# Antibody variants against a CS domain-containing protein

The surface covered by this antibody Fv consisted of two β-strands and several nearby loops on a CS domain-containing protein from Pseudomonadota. It was a mixed patch, with hydrophobic side chains lying among both acidic and basic ones. Every structure and every effect on binding below was computed rather than measured, with each verdict resting on a structure predictor's assessment of the interface.

Target sequence: MSWAQSTGHIGHGGGSDGASCIKAKISRFKPEHLATVAPGSEFSFAASGSNGPGHIHVSIKQQPIDVTFEDKETFYLVKGKLPDGIKNTVVRISVMLKSKVSKCDAEDGWLLKVSE

Starting Fv: VH: QVQLVQSGAEVKKPGSSVKVSCKASGYTSKDEGISWVRQAPGQGLEWIGGILVLRGKANYNAKFQGRVTITVDKSTTTAYMELSSLRSEDTAVYFCARVIYREDGYQDVVWGQGTTVTVSS VL: DIQMTQSPSSLSASVGDRVTITCKASQSISNSLAWYQQKPGKAPKFLIYAASNRASGVPDRFSGSGSGTDFTLTISSLQPEDFATYFCQQTYSLTKTFGQGTKLEIK

A model of the two together, with the target as the first chain:
Amino acid sequence: MSWAQSTGHIGHGGGSDGASCIKAKISRFKPEHLATVAPGSEFSFAASGSNGPGHIHVSIKQQPIDVTFEDKETFYLVKGKLPDGIKNTVVRISVMLKSKVSKCDAEDGWLLKVSE
Amino acid sequence: QVQLVQSGAEVKKPGSSVKVSCKASGYTSKDEGISWVRQAPGQGLEWIGGILVLRGKANYNAKFQGRVTITVDKSTTTAYMELSSLRSEDTAVYFCARVIYREDGYQDVVWGQGTTVTVSS
Amino acid sequence: DIQMTQSPSSLSASVGDRVTITCKASQSISNSLAWYQQKPGKAPKFLIYAASNRASGVPDRFSGSGSGTDFTLTISSLQPEDFATYFCQQTYSLTKTFGQGTKLEIK
């Protein structure tokens, strides 16, 4: 799914089932968008509206990334690391969030600059 | 290639405000931003600030702290730069630029035509 | 803020010359440096990103090099359309800064 489709059309699937849902979303990117970081640096984000850890999928260059989860009662704090082989480039941390109702699934992410 | 279209020239008195617009068609990515840069007559380029259009997050040059506000109207894909408490040294051409970053490091920067702002009594 | 210092401030050269313009950062910026060309009365034109990558449509006589604090723009054989002012910009920090510019004039 192209990240252009996540541009704020949040109600896109919400009206078709006749039941409302809370759309899954991500926030609090660390490091922030387009920050410069060293290879192997840690990253984190907050995930809300998701059905739990099994429904939060992180990838970089289309490869799945192992992440840890901390339950903060109203959101999950999700943490991972950049693969060590990624250097001297810009990468997208891609996140797919599965909701309890599939029409409320979300895809988002952000960019990091990775130094030498 | 999509061009940026800026609002027309402005003549302002000291102490007033100016709001320059920058319309970019086809804006579809949360990774794209609008940067604002000015150039006083005979001088170099000065970065004012920027905004991620679809996320609405702005960053500013500290020199303009408290005087500049950069905003976006997502429905029209138009960014705005408002500079308040104008002084004669704010006389400059104000440029917007669309900044594109992609995975694997590709970058592009497309500039608007510039907006002349003259501050005189 | 990260300060960017260009050298020289101006230079004169002839068509066909090889010229080198330098840009120095006050701290390491890795390869997060861009170069722009600007002609009088015009908006800047994007030349180089990530220190060494040519932007779309930029002739191969333009090349960039460097990493860390010291960066170079080289024009291998000047053409009449290359007489302009050149600016570097660091993009390492969220708060961008430009060098003061280098004016390249016809001799």

Numbering is sequential along each chain and follows no antibody scheme. Binder residues are labelled heavy or light. Each trial was built on the template, meaning the best design up to that point, and compared with it.

## Trial 1: heavy R55L and light Y92L

With heavy R55L and light Y92L, the modelled interface deteriorated. Leucine replaced a long, positively charged side chain in CDR-H2 and an aromatic ring in CDR-L3. Neither the starting Fv nor the variant could be placed reliably on the target, so contacts could not explain the result or divide the blame. The starting Fv remained the template.

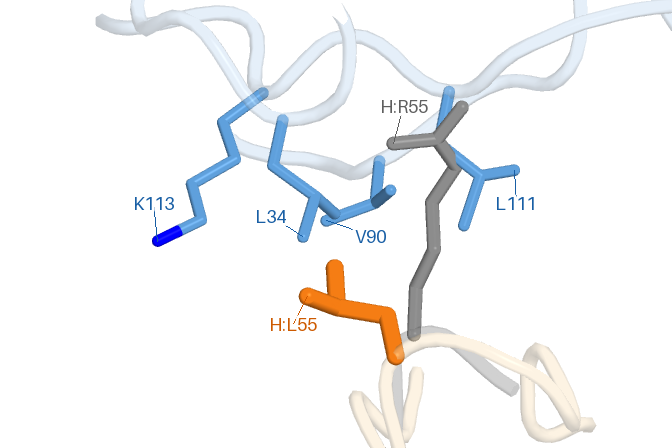
Heavy R55L, with the old binder laid onto the new pose, showing the old side chain in gray, the new one in orange and target Leu34, Val90, Leu111 and Lys113 in blue. Throughout, dashed lines are the polar contacts of just the one model drawn; the discussion ignores those that don't recur across predictions.

## Trial 2: heavy E103D and light L94R

Heavy E103D was paired with light L94R, and the modelled interface deteriorated. The first swap shortened an acidic CDR-H3 side chain by one methylene, while the second put a positive charge at a hydrophobic CDR-L3 position. The pose was still too uncertain to support a structural explanation, and both swaps were dropped.

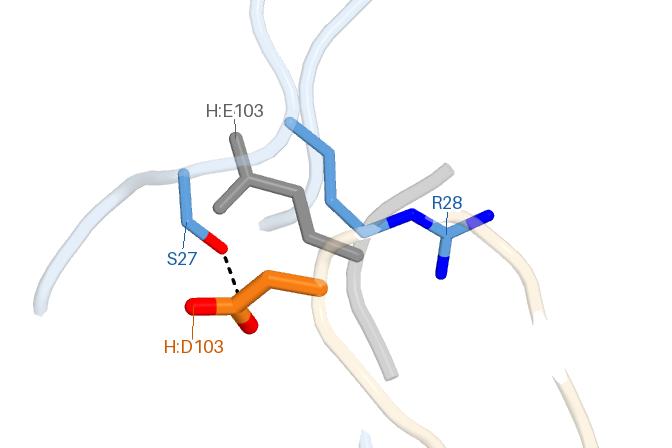
Heavy E103D near target Ser27 and Arg28, with the old binder laid onto the new pose.

## Trial 3: heavy D31S

After the single swap heavy D31S, the modelled interface deteriorated. Serine kept this CDR-H1 position small and polar but removed its negative charge. That suggested a use for the carboxylate, although without a trustworthy pose no partner could be assigned to it. Heavy Asp31 stayed.

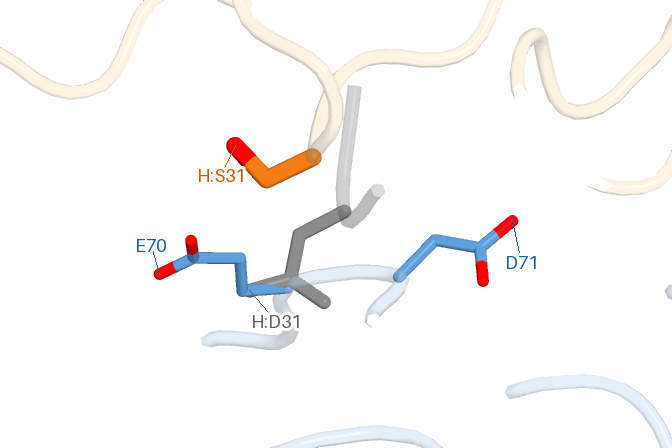
Heavy D31S near target Glu70 and Asp71, with the old binder laid onto the new pose.

## Trial 4: light K96Y

Light K96Y improved the modelled interface greatly, and the variant became the template. The Fv now had a credible position on the target, with light Tyr96 in CDR-L3 just brushing target Leu34 and Lys113.

Such slight contact seemed too little to explain so large a gain, so the residue removed may have mattered as much as the one added. In this pose, a lysine would probably have brought its positive charge close to target Lys113. Tyrosine offered a neutral ring, compatible with both a leucine and the aliphatic stem of a lysine.

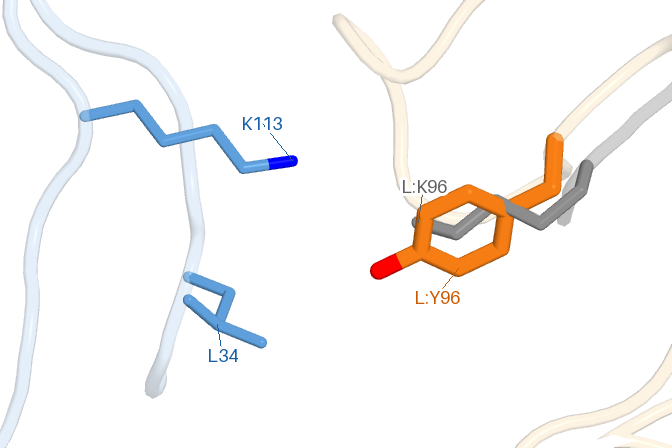
Light K96Y with target Leu34 and Lys113.

## Trial 5: heavy G33T and G105S

When heavy G33T and G105S went in together, the modelled interface improved, and both were carried forward. Heavy position 33, in CDR-H1, made no consistent target contact as either glycine or threonine. In CDR-H3, heavy Gly105 had grazed target Val90, and serine extended that faint contact to Asn88 and Thr89 on the same strand.

Replacing glycine restricts backbone freedom, so the swaps may have steadied their loops. The contacts alone explained little, and neither swap could be credited individually.

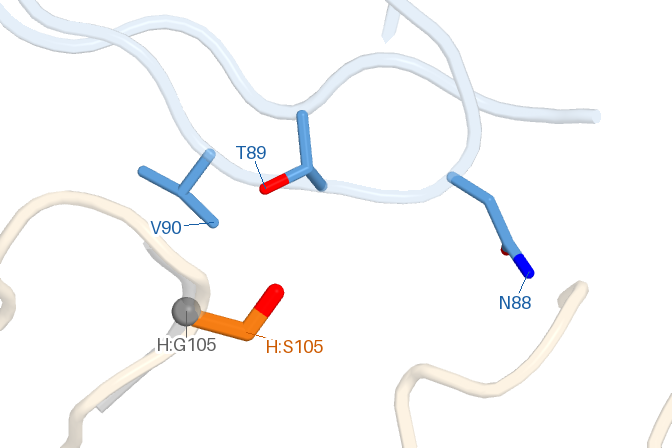
Heavy G105S with target Asn88, Thr89 and Val90.

## Trial 6: heavy R102V and D104L

Heavy R102V and D104L, both in CDR-H3, made the modelled interface deteriorate sharply. Heavy Arg102 had only skimmed target Val90 and Leu111, and valine made no lasting contact. Heavy Asp104 had done more, forming a salt bridge with target Lys61 and a hydrogen bond between its own backbone and that of target Val90. Leucine kept neither and lay loosely against target Lys61, Thr89, Val90 and Val91.

Elsewhere, heavy Tyr101 gained contact with target Leu111, while heavy Lys30 came up against target Arg92, bringing like charges together. Loss of the aspartate's interactions was the likeliest cause, though the pairing left that unproven. The template was kept.

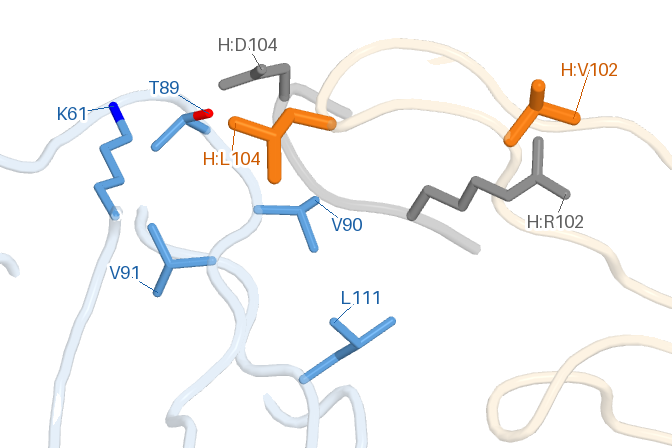
Heavy D104L and R102V with target Lys61, Thr89, Val90, Val91 and Leu111.

## Trial 7: heavy Y101W and D104L

This trial combined heavy Y101W with D104L, and the modelled interface deteriorated severely. In the template, heavy Tyr101 of CDR-H3 rested against target Leu34 and Lys113, while heavy Asp104 engaged target Lys61 and Val90. The variant had no dependable pose at all and was discarded.

Tryptophan may have been too bulky for the tyrosine's place. Still, D104L had now featured in two large losses, which pointed toward the aspartate without isolating it.

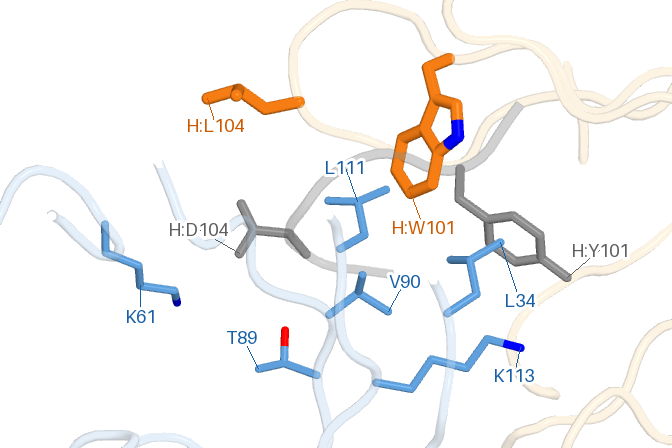
Heavy D104L and Y101W, with the variant laid onto the earlier design's pose, near target Leu34, Lys61, Val90 and Lys113.

## Trial 8: heavy R55N

On its own, heavy R55N caused the modelled interface to deteriorate. From CDR-H2, heavy Arg55 had lain against target Phe29, formed a salt bridge with target Asp108 and donated a hydrogen bond to the backbone of target Gly109. Asparagine held no stable contact with the target. Although it can donate hydrogen bonds too, it probably lacked the reach to do so here. The arginine was retained.

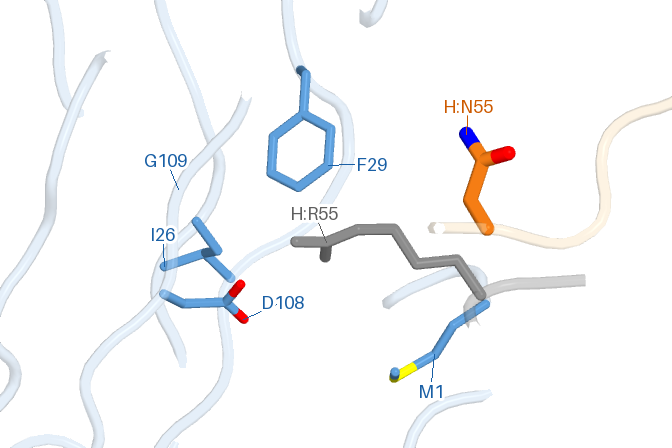
Heavy R55N with target Phe29, Asp108 and Gly109.

## Trial 9: light N31R

Light N31R left the modelled interface essentially unchanged. Light Asn31, in CDR-L1, had been in marginal contact with target Asn88, and arginine added an equally marginal approach to target Glu116. The opposite charges formed no salt bridge, which may explain why the longer side chain brought no benefit. The swap was not adopted.

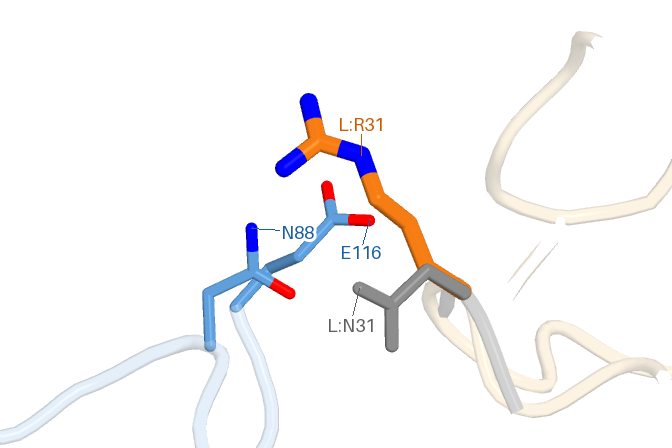
Light N31R with target Asn88 and Glu116.

## Trial 10: light Y92T

Light Y92T produced a large deterioration in the modelled interface. Light Tyr92, in CDR-L3, had nestled against target Thr36 and also hydrogen-bonded to it through its own backbone. Threonine preserved the hydrogen bond but lost the packing.

The effect spread further: light Leu94 lost its hold on target Leu34, and the salt bridge between heavy Arg55 and target Asp108 disappeared. The ring therefore seemed to help seat the Fv in a way that a small, branched side chain could not. The template kept its tyrosine.

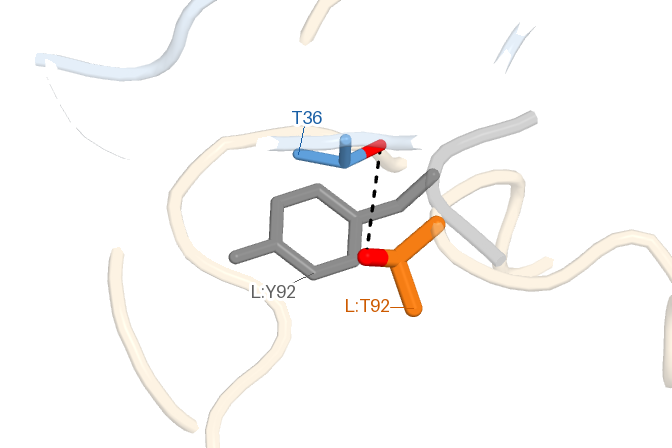
Light Y92T with target Thr36.

## Trial 11: heavy D31T

With heavy D31T, the modelled interface deteriorated steeply. Heavy Asp31 had sat against target His33 and Leu111 while forming a salt bridge with target Arg92. The threonine variant could no longer be positioned with confidence and was set aside.

Serine had also fared poorly here in trial 3, on a different template. Both replacements offered a neutral hydroxyl in place of a carboxylate, so the simplest inference was that this position needed its negative charge.

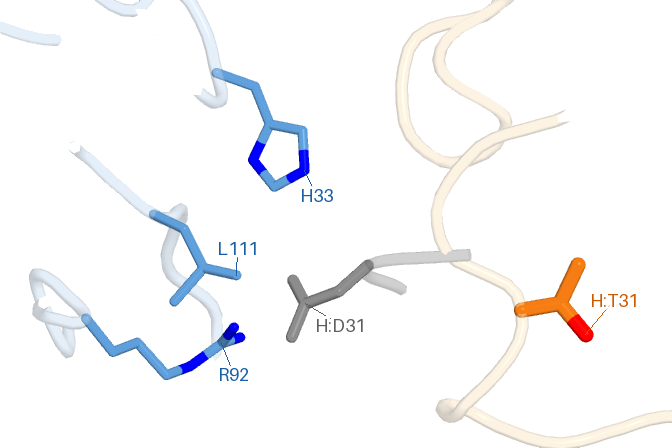
Heavy D31T, with the variant laid onto the earlier design's pose, near target His33, Arg92 and Leu111.

## Trial 12: heavy L52D and L54Y

Two CDR-H2 swaps, heavy L52D and L54Y, improved the modelled interface and entered the template together. Heavy Leu52 had pressed against target His33, which the aspartate only grazed. Heavy Leu54 had made no regular contact, whereas tyrosine just reached target Asp108.

The clearer changes were indirect. Heavy Arg55 gave up its salt bridge with target Asp108 and settled against target His33, and light Tyr96 gained a hydrogen bond to target Lys113. A small readjustment across the interface may thus have produced the gain, although neither swap was tested alone. The Asp108 salt bridge appeared dispensable in this setting.

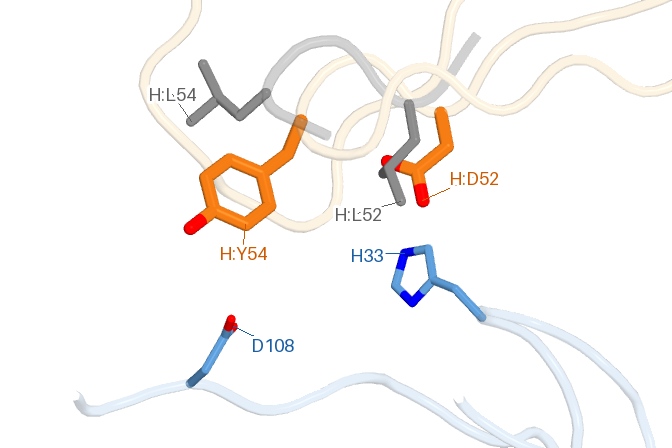
Heavy L54Y and L52D with target His33 and Asp108.

## Trial 13: light T91G

After light T91G, the modelled interface stayed about the same. Light Thr91, in CDR-L3, had hydrogen-bonded to target Lys113 through its backbone, and glycine did likewise, which probably explained the tolerance. The hydrogen bond from light Tyr96 to the same lysine was lost at no evident cost. With nothing gained, the template was left as it was.

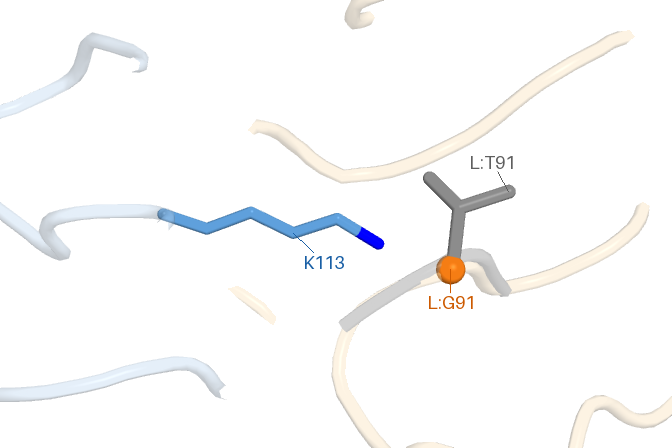
Light T91G with target Lys113.

## Trial 14: light Y96R

Light Y96R came next, and the modelled interface deteriorated. Where tyrosine had hydrogen-bonded to target Lys113, arginine placed a positive charge beside it. Light Thr91 picked up a further hydrogen bond to that lysine, but light Ser30 lost its bond to the backbone of target Glu116.

Both lysine and arginine had now done worse than tyrosine at light position 96. Charge repulsion fitted better than simple loss of the tyrosine's hydrogen bond, since that bond had vanished harmlessly in trial 13. The swap was rejected.

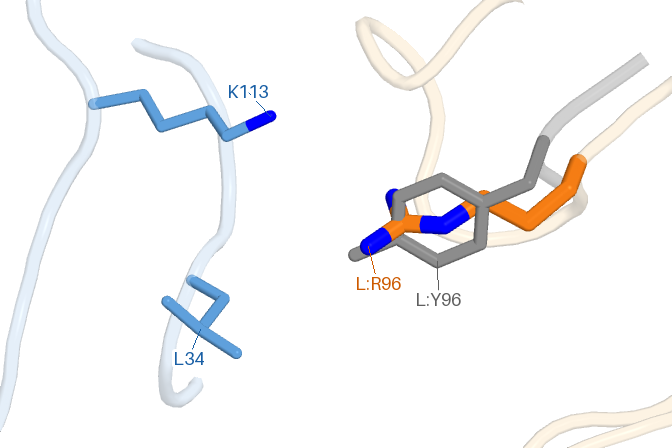
Light Y96R with target Leu34 and Lys113.

## Trial 15: heavy R55T and N59Y

Heavy R55T together with N59Y, both in CDR-H2, made the modelled interface deteriorate. Despite lying near the like charge of target Arg92, heavy Arg55 had leaned on target Phe29 and His33 and bonded to the backbone of target Gly109. Threonine managed only glancing contact with target Arg92, Asp108 and Gly109. Heavy Asn59 had scarcely reached target Glu32, while its replacement lay against target His33.

The pose also shifted. Target Arg92 gained a salt bridge with heavy Asp52, a hydrogen bond with the backbone of heavy Lys30 and contact with heavy Tyr54. Meanwhile, heavy Glu103 lost its packing against target Val91 and Arg92 and its hydrogen bond to the latter's backbone. The new contacts apparently did not make up for the old, and neither swap was kept.

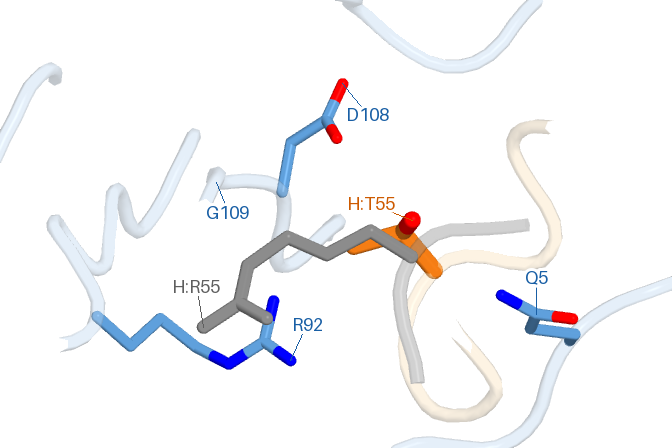
Heavy R55T near target Arg92, Asp108 and Gly109, with the old binder laid onto the new pose.

## The best design and what the predictions favored

The best design was the template from trial 12, carrying light K96Y and heavy G33T, L52D, L54Y and G105S. Its interface was confidently predicted and ranked far above that of the starting Fv.

Final Fv: VH: QVQLVQSGAEVKKPGSSVKVSCKASGYTSKDETISWVRQAPGQGLEWIGGIDVYRGKANYNAKFQGRVTITVDKSTTTAYMELSSLRSEDTAVYFCARVIYREDSYQDVVWGQGTTVTVSS VL: DIQMTQSPSSLSASVGDRVTITCKASQSISNSLAWYQQKPGKAPKFLIYAASNRASGVPDRFSGSGSGTDFTLTISSLQPEDFATYFCQQTYSLTYTFGQGTKLEIK

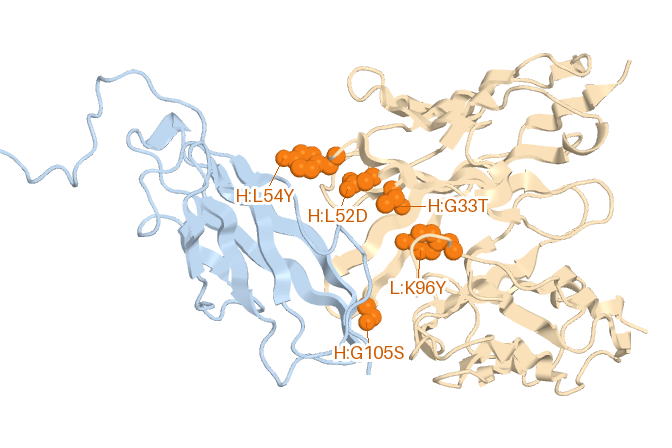
The whole final complex, with the target in pale blue, the binder in pale orange and the side chains that differ from the start as orange spheres.

On the heavy chain, the predictions favored acidic residues facing the target's basic ones: Asp31 opposite target Arg92 and, on the evidence of paired swaps, Asp104 opposite target Lys61. Heavy Glu103 added a hydrogen bond to the backbone of target Arg92. Heavy position 55 did best with a long arginine, able to reach target Phe29, His33 and Gly109, while heavy Tyr101 covered target Leu34 and Lys113.

On the light chain, they favored an aromatic ring at position 92 against target Thr36 and a neutral tyrosine at position 96 beside target Lys113. Light Leu94 supplied packing against target Glu32 and Leu34, and light Ser30 and framework Ser67 hydrogen-bonded to target Glu116. Light positions 31 and 91 tolerated the swaps tried.

The changes to avoid, by these predictions, were a positive charge at light 96, a small side chain at light 92, a shorter neutral residue at heavy 55, and loss of the carboxylate at heavy 31 or, probably, heavy 104.